Q: What surface of the target does this binder cover?

A: It covers a mostly loop-built patch on the electron transfer subunit of dihydroorotate oxidase B from Peptoniphilaceae. The patch includes an arginine-rich loop with a pair of leucines, the start of a helix and a cysteine-rich loop. All structures and outcomes here are computed predictions, not measurements.

Q: The target sequence is: MRVLENKALGEDLFLLRLDGESTVVPGQFFMLRPNDRSRLLGRPLSVFSAIDGLSFLIKAVGEGTEGFRRLRPGDSIDVEGPYGNGFPPLEAPTLFIGGGTGIAPSFHLLESDAKKHLRVAIGLRAPNPALEALYAPYGDRVRFYIGDDIFRDLTVGDETIYTCGPAGMMQRAVEEAKGDVYVSLESRMGCGFGACLACTCKVKEHRERVCVEGPVFEGRSVCWK

The starting minibinder, 81 residues long, is: MTEEELEKLAEKLVEEEVAKGVDKNELDDFMFYVLDKVDVQYYNYYKNQGYEMTMEFLKEQEKRIVEVFFKVFNRIIGRVF

Computed backbone of the complex, before any changes:
């Protein structure tokens, strides 16, 4: 695929938009691989938007993601997928609780939410006007919570919960949920095919391959460590 | 590189970065940060010996490095937390 746009969102975040098209379910991911012959590994990244190409929200955390940050329009990148299962269809009132790069599926879910079942709660450590501006078209369906603990101000009702973010946030969302709850363990993905057991996690006394059986799991079945 | 040599490389890098401090709430970012370091050193090992870096070879080595790294990472992180 070729880069259409690479937009800095402040701090270490950027939005990478590629010219590819794919039938993709919110919560699915792709393996993005540099083609500059500098390293072996690709990076598993959840889809942010599937309208007008494929977009990925990326945090620069090391040399691999810094390589993606340097990509410019017209550059090529190897993309494999989609992989994983995705979130259940939005058929009832649903609250997405997210933080970090785990917020990426929330935007894709909003794009897919014709009946407006979804509300999105995003935790930020500090205001990020560029990121917040991306969500502005969705108005009051999206709320940003600034600080260290989104649950200080967020009240969870009996809606279905989708969550993706830091493990502590997801664990707390599962604890607060009164209805169905689903978590995405996207950060534990390795090879994208489940060909190795490196991306496994403990679910209901068994180890599951996050990239094949997940990344989305029923939240009460996940063993938090 | 042997599996034992790769394990020692991974152990060395994980322990060095853990010693600098790791936030339990940022373990995933930390994991990928260290994995990138192991990846670059593993790649350079074969590149410096003149191996042809075909896609088939890279994909096979990818499976190997990911499996070994996560085993080592989870062991060390489990000991710390």
């Amino acid at each position: 695929m070729r880069v259409l746009e690479n937009k800095a969102l402040g701090e270490d975040l950027f939005l990478l938009r590629l010219d590819g098209e794919s039938t993709v379910v919110p919560g699915q991911f792709f393996m993005l691989r540099p083609n500059d012959r500098s390293r072996l590994l690709g990076r598993p990244l959840s889809v942010f938007s599937a309208i007008d190409g494929l977009s990925f929200l990326i945090k620069a955390v090391g040399e691999g993601t810094e390589g993606f940050r340097r990509l410019r329009p017209g550059d090529s990148i190897d993309v494999e997928g989609p992989y994983g299962n995705g979130f259940p269809p939005l058929e009832a009132p649903t609250l997405f609780i997210g933080g970090g790069t785990g917020i990426a599926p929330s935007f894709h879910l909003l794009e897919s939410d014709a009946k407006k079942h979804l509300r999105v709660a995003i935790g930020l450590r500090a205001p990020n006007p560029a990121l917040e501006a991306l969500y502005a078209p969705y108005g009051d369906r999206v709320r940003f919570y600034i600080g260290d603990d989104i649950f200080r101000d967020l009240t969870v009702g009996d809606e279905t919960i989708y969550t993706c973010g830091p493990a502590g946030m997801m664990q707390r969302a599962v604890e607060e949920a009164k209805g169905d709850v689903y978590v995405s363990l996207e950060s534990r993905m390795g090879c994208g095919f489940g060909a190795c057991l490196a991306c496994t996690c403990k679910v209901k006394e068994h180890r599951e391959r996050v990239c094949v059986e997940g990344p989305v799991f029923e939240g009460r079945s996940v063993c938090w460590k | 590189m042997t599996e034992e040599e790769l394990e020692k490389l991974a152990e060395k890098l994980v322990e060095e970065e853990v010693a600098k401090g790791v936030d339990k709430n940022e373990l995933d970012d930390f994991m990928f940060y260290v994995l990138d370091k192991v990846d670059v050193q593993y790649y350079n090992y074969y590149k410096n010996q003149g191996y042809e870096m075909t896609m088939e070879f890279l994909k096979e080595q990818e499976k190997r490095i990911v499996e070994v790294f996560f085993k080592v990472f989870n062991r060390i992180i489990g000991r710390v937390f």

What does the first trial, V66→N in binder helix 3, do?

A: Predicted affinity is essentially unchanged, so the start remains the template, the best design so far. Valine rests against target L41, C196 and A198, while asparagine only grazes L41, G190 and C191. That hydrophobic packing seems dispensable.

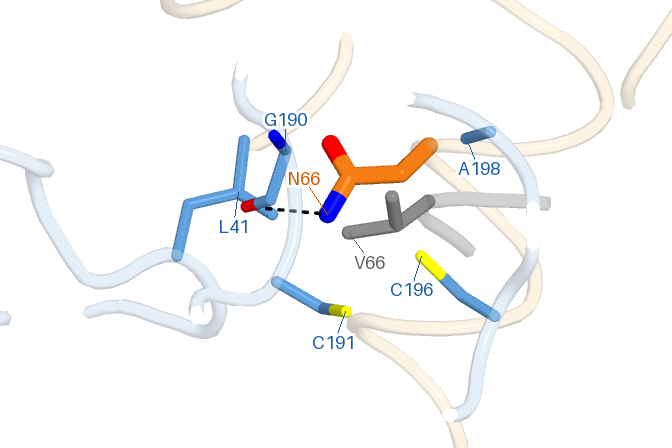
V66→N is shown near target L41, C196 and A198, with the old side chain gray, the new one orange and target residues blue. Throughout, dashed lines are the polar contacts of just the one model drawn; some don't hold up in repeat predictions, and the text doesn't count them.

Q: What about F32→L in helix 2?

A: The modelled interface holds level, and the template stays. Leucine trades the ring's contacts with target R43 and P44 for one with V61, apparently an even exchange.

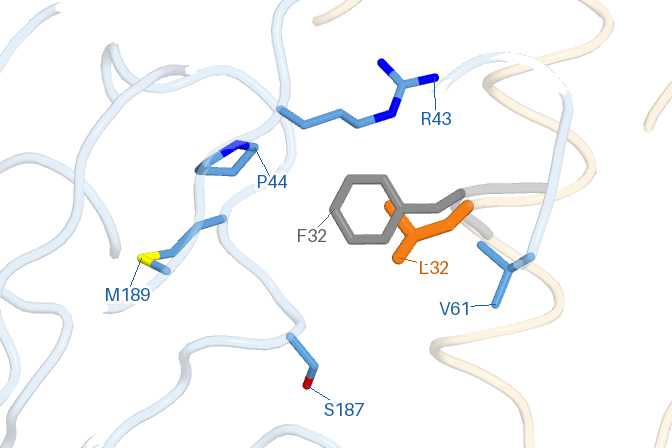
F32→L is shown with target R43, P44 and V61.

Q: And V40→G, in the same helix?

A: This is predicted to strengthen binding and becomes the template. Valine leans on target R39; glycine hardly reaches it, but binder D36 gains a backbone hydrogen bond to that arginine, and binder I65 meets target L40. Removing the side chain may let the helix settle closer to the loop.

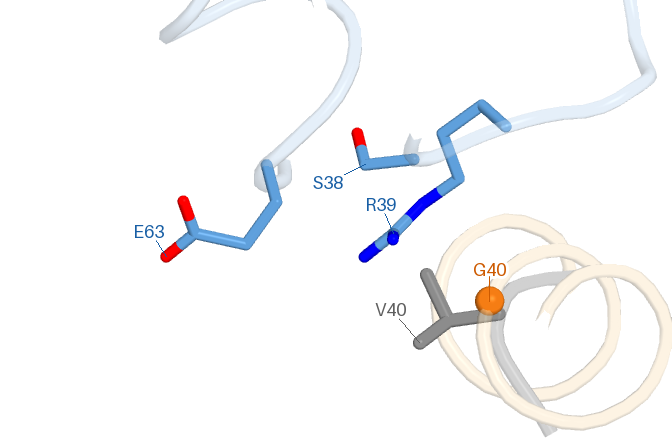
V40→G appears beside target S38 and R39.

Q: How does F32→E fare?

A: Predicted affinity increases, and the mutation is kept. In this template phenylalanine only brushes target V61 and S187. Glutamate packs against V61, as binder Y33 now does, although binder D28 loses its hydrogen bond to target S187. A polar residue may suit this spot better than a poorly buried ring.

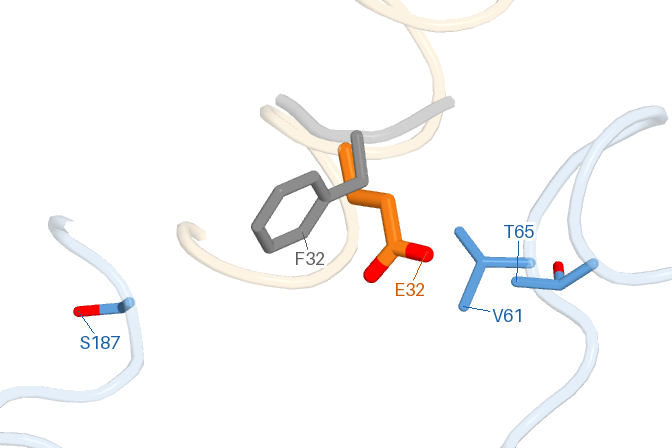
F32→E is drawn with target V61 and S187.

Q: What happens with L58→K in helix 3?

A: The modelled interface improves, so lysine joins the template. Both side chains lie against target L40, and binder D28 regains its hydrogen bond to target S187. Lysine's long aliphatic stem can stand in for leucine, but the local contacts do not explain the gain.

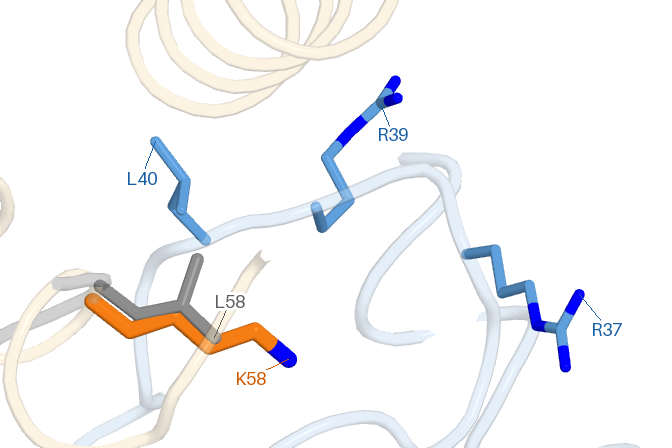
L58→K is shown near target R37, R39 and L40.

Q: And G40→L?

A: Predicted affinity decreases sharply, and glycine stays. Leucine presses on target R39, while binder D36 loses its backbone hydrogen bond and packing there, and binder Y42 leaves target L40. With glycine ahead of both valine and leucine, bulk here probably props the helix away from the loop.

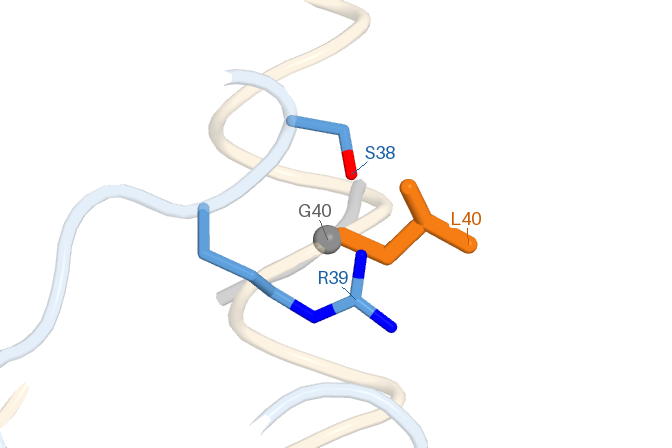
G40→L appears with target S38 and R39.

Q: What does E67→D in helix 3 do?

A: It makes no appreciable difference to predicted binding and is not kept. Glutamate has no consistent partner in this template, and aspartate merely skims target A198, so little seems at stake.

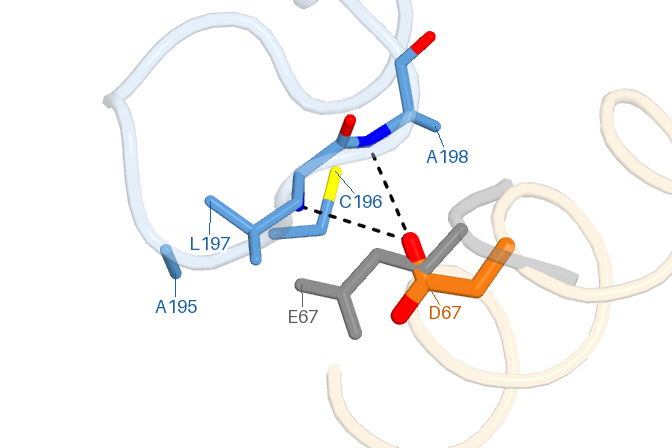
E67→D is drawn beside target C196 and A198.

Q: How about E32→A?

A: Predicted affinity stays about the same, and the template keeps glutamate. Alanine gives up most of the contact with target V61 at no evident cost. This suggests the earlier gain owes more to removing a large hydrophobic group than to adding charge.

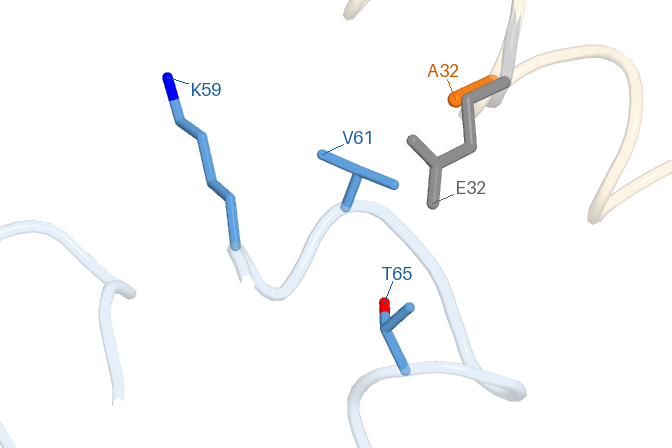
E32→A is shown with target K59, V61 and T65.

Q: What follows from D36→L in helix 2?

A: The modelled interface deteriorates severely, so aspartate stays. It forms salt bridges with target R39 and R43 and hydrogen bonds to the backbone of E63 and G64, at a helix start where exposed amides favor a carboxylate. Leucine's side chain can do neither. The variant has no reliable predicted placement, so its contacts are unknown.

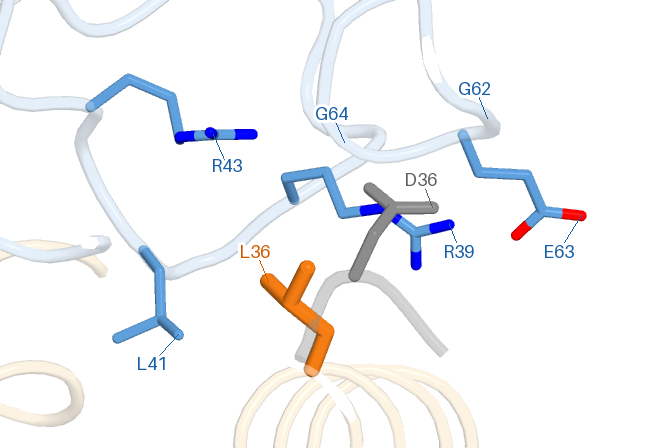
D36→L appears among target R39, R43, E63 and G64.

Q: And D36→E?

A: This is predicted to weaken binding greatly and is dropped. Glutamate still pairs with target R43 and bonds to the backbone from G62 to T65, but it loses target R39, and binder D39 loses its salt bridge to target R43. Charge alone seems insufficient, with the extra length probably rearranging the network.

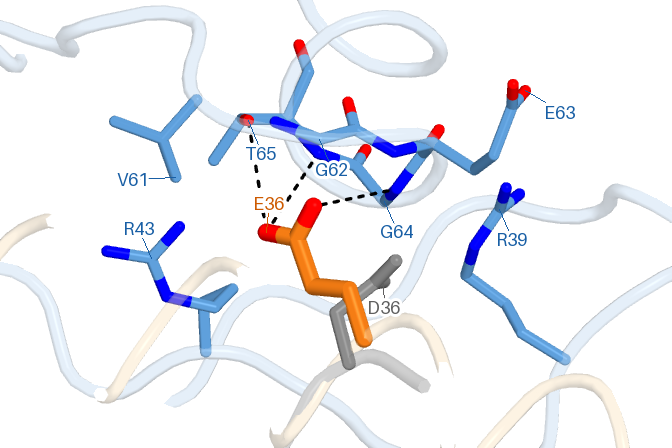
D36→E is drawn with target R39, R43, G62 and T65.

Q: What about E62→Y in helix 3?

A: Predicted affinity decreases, leaving the template as it is. Glutamate makes a salt bridge with target R33 and a hydrogen bond to the G42 backbone. Tyrosine spreads over target M31, L41, G42, G190 and C191 and bonds to the G190 backbone, but the wider packing apparently cannot repay the lost polar pairing.

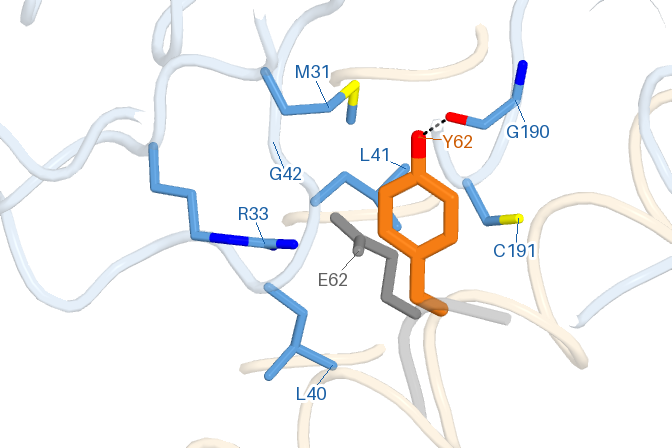
E62→Y is shown with target R33, L41, G42 and G190.

Q: How does N25→R, in a binder loop, turn out?

A: The modelled interface is neither better nor worse, and asparagine stays. It scarcely contacts target R125, while arginine brings a like charge near that residue. Any repulsion seems minor, perhaps because the site is peripheral.

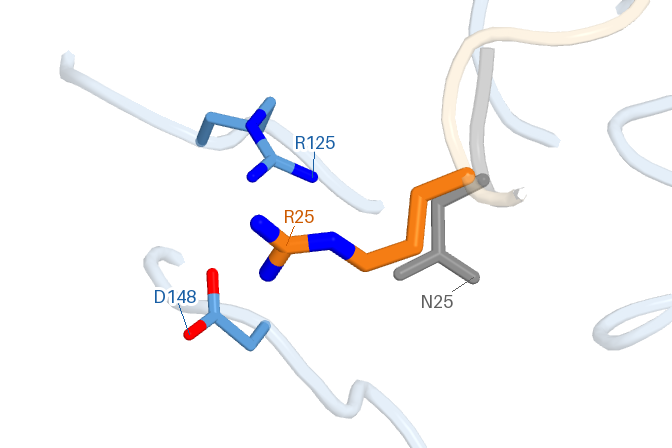
N25→R appears near target R125.

Q: And D39→Q in helix 2?

A: Predicted affinity decreases steeply, so the mutation is discarded. Aspartate hydrogen bonds to the backbone of target L40 and L41 and pairs with R43. Glutamine retains only packing against L41, and binder D36 loses its backbone bond to target R39. The short carboxylate appears to hold this loop against the helix.

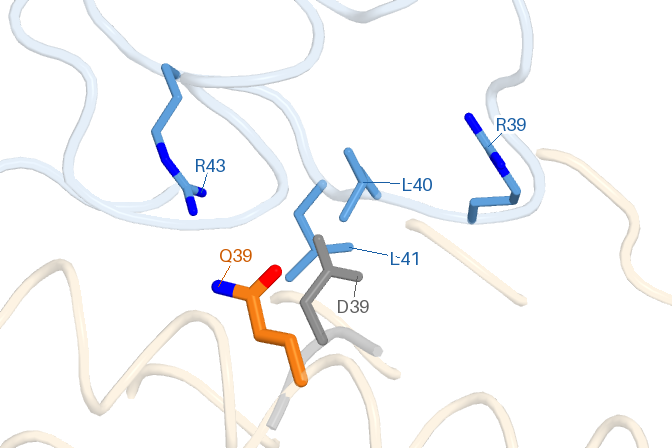
D39→Q is drawn with target L40, L41 and R43.

Q: What does Y43→K, a turn further along, do?

A: The modelled interface deteriorates, and tyrosine stays. Its ring lies along target R37, S38, R39 and L40. Lysine preserves the hydrogen bond to the R37 backbone but packs only against S38. The smaller footprint, and perhaps positive charge near arginines, would explain the loss.

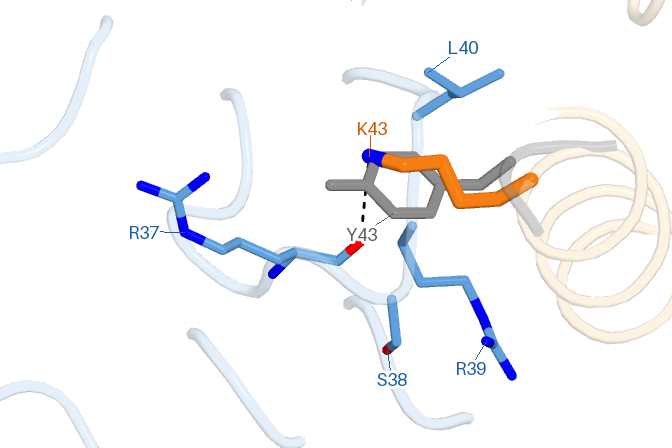
Y43→K is shown along target R37 through L40.

Q: How about D39→V?

A: It is predicted to weaken binding drastically and is not carried forward. No dependable bound arrangement emerges. Presumably valine falls short because it cannot replace aspartate's bonds to the target backbone or its salt bridge with target R43.

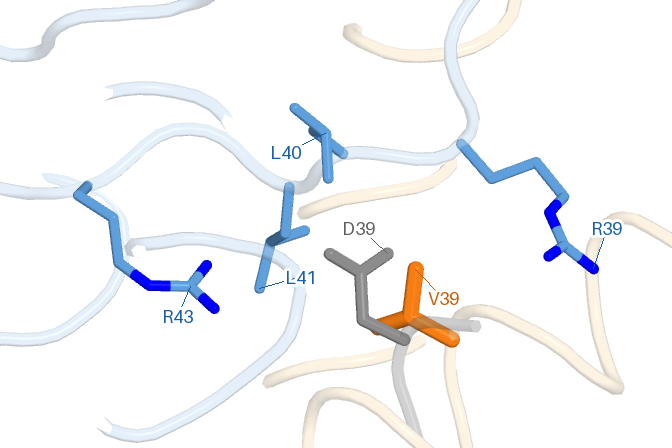
D39→V appears with target L40, L41 and R43.

Q: And Y42→V in helix 2?

A: Predicted affinity increases, making this the new template. Valine touches target L40 as tyrosine does, and binder Q61 now reaches that leucine too, though binder D36 loses its packing against target R39. The smaller side chain may let its neighbors close around the leucine.

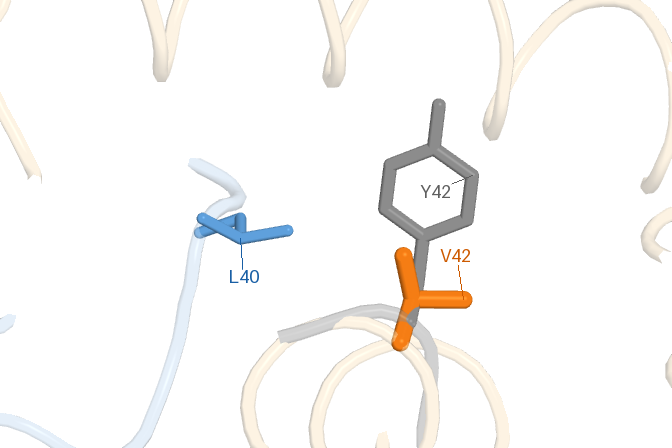
Y42→V is drawn beside target L40.

Q: What happens with D39→W?

A: The modelled interface deteriorates greatly, and the template stands. Tryptophan covers target R39, L40 and L41 and bonds to the R39 backbone, but forfeits the L40 and L41 backbone bonds and the R43 salt bridge. Binder D36 also loses its polar links to target R39. Bulk seems no substitute for the carboxylate.

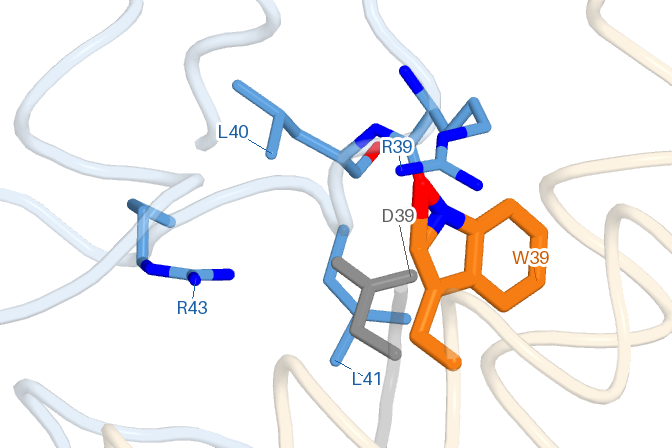
D39→W is shown with target R39, L40, L41 and R43.

Q: Which design is best overall?

A: The one carrying F32→E/V40→G/Y42→V/L58→K. Its interface is confidently modelled, and its predicted affinity is far above that of the start.

Its sequence is: MTEEELEKLAEKLVEEEVAKGVDKNELDDFMEYVLDKVDGQVYNYYKNQGYEMTMEFKKEQEKRIVEVFFKVFNRIIGRVF

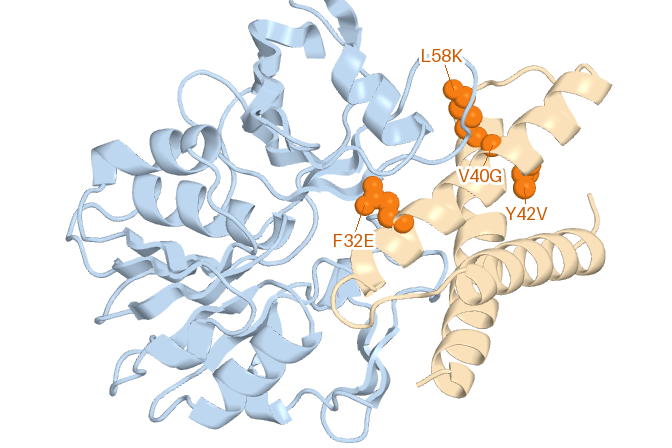
The whole complex shows the target in pale blue and the binder in pale orange, with side chains that differ from the start as orange spheres.

Q: What does this target want from a binder?

A: The predictions favor aspartates at binder positions 36 and 39, which together engage target R39, R43 and the backbone of L40, L41, E63 and G64. Around them they favor glycine at binder position 40, valine over tyrosine at 42 and lysine over leucine at 58. Binder Y43 supplies a broad ring along the arginine-rich loop, and binder E62 an acid for target R33.

Binder position 32 does well with glutamate or alanine, while 25, 66 and 67 tolerate the mutations tried. The predictions argue against bulk at 40, against lengthening or neutralizing the aspartates, and against giving up a well-placed salt bridge for more aromatic packing.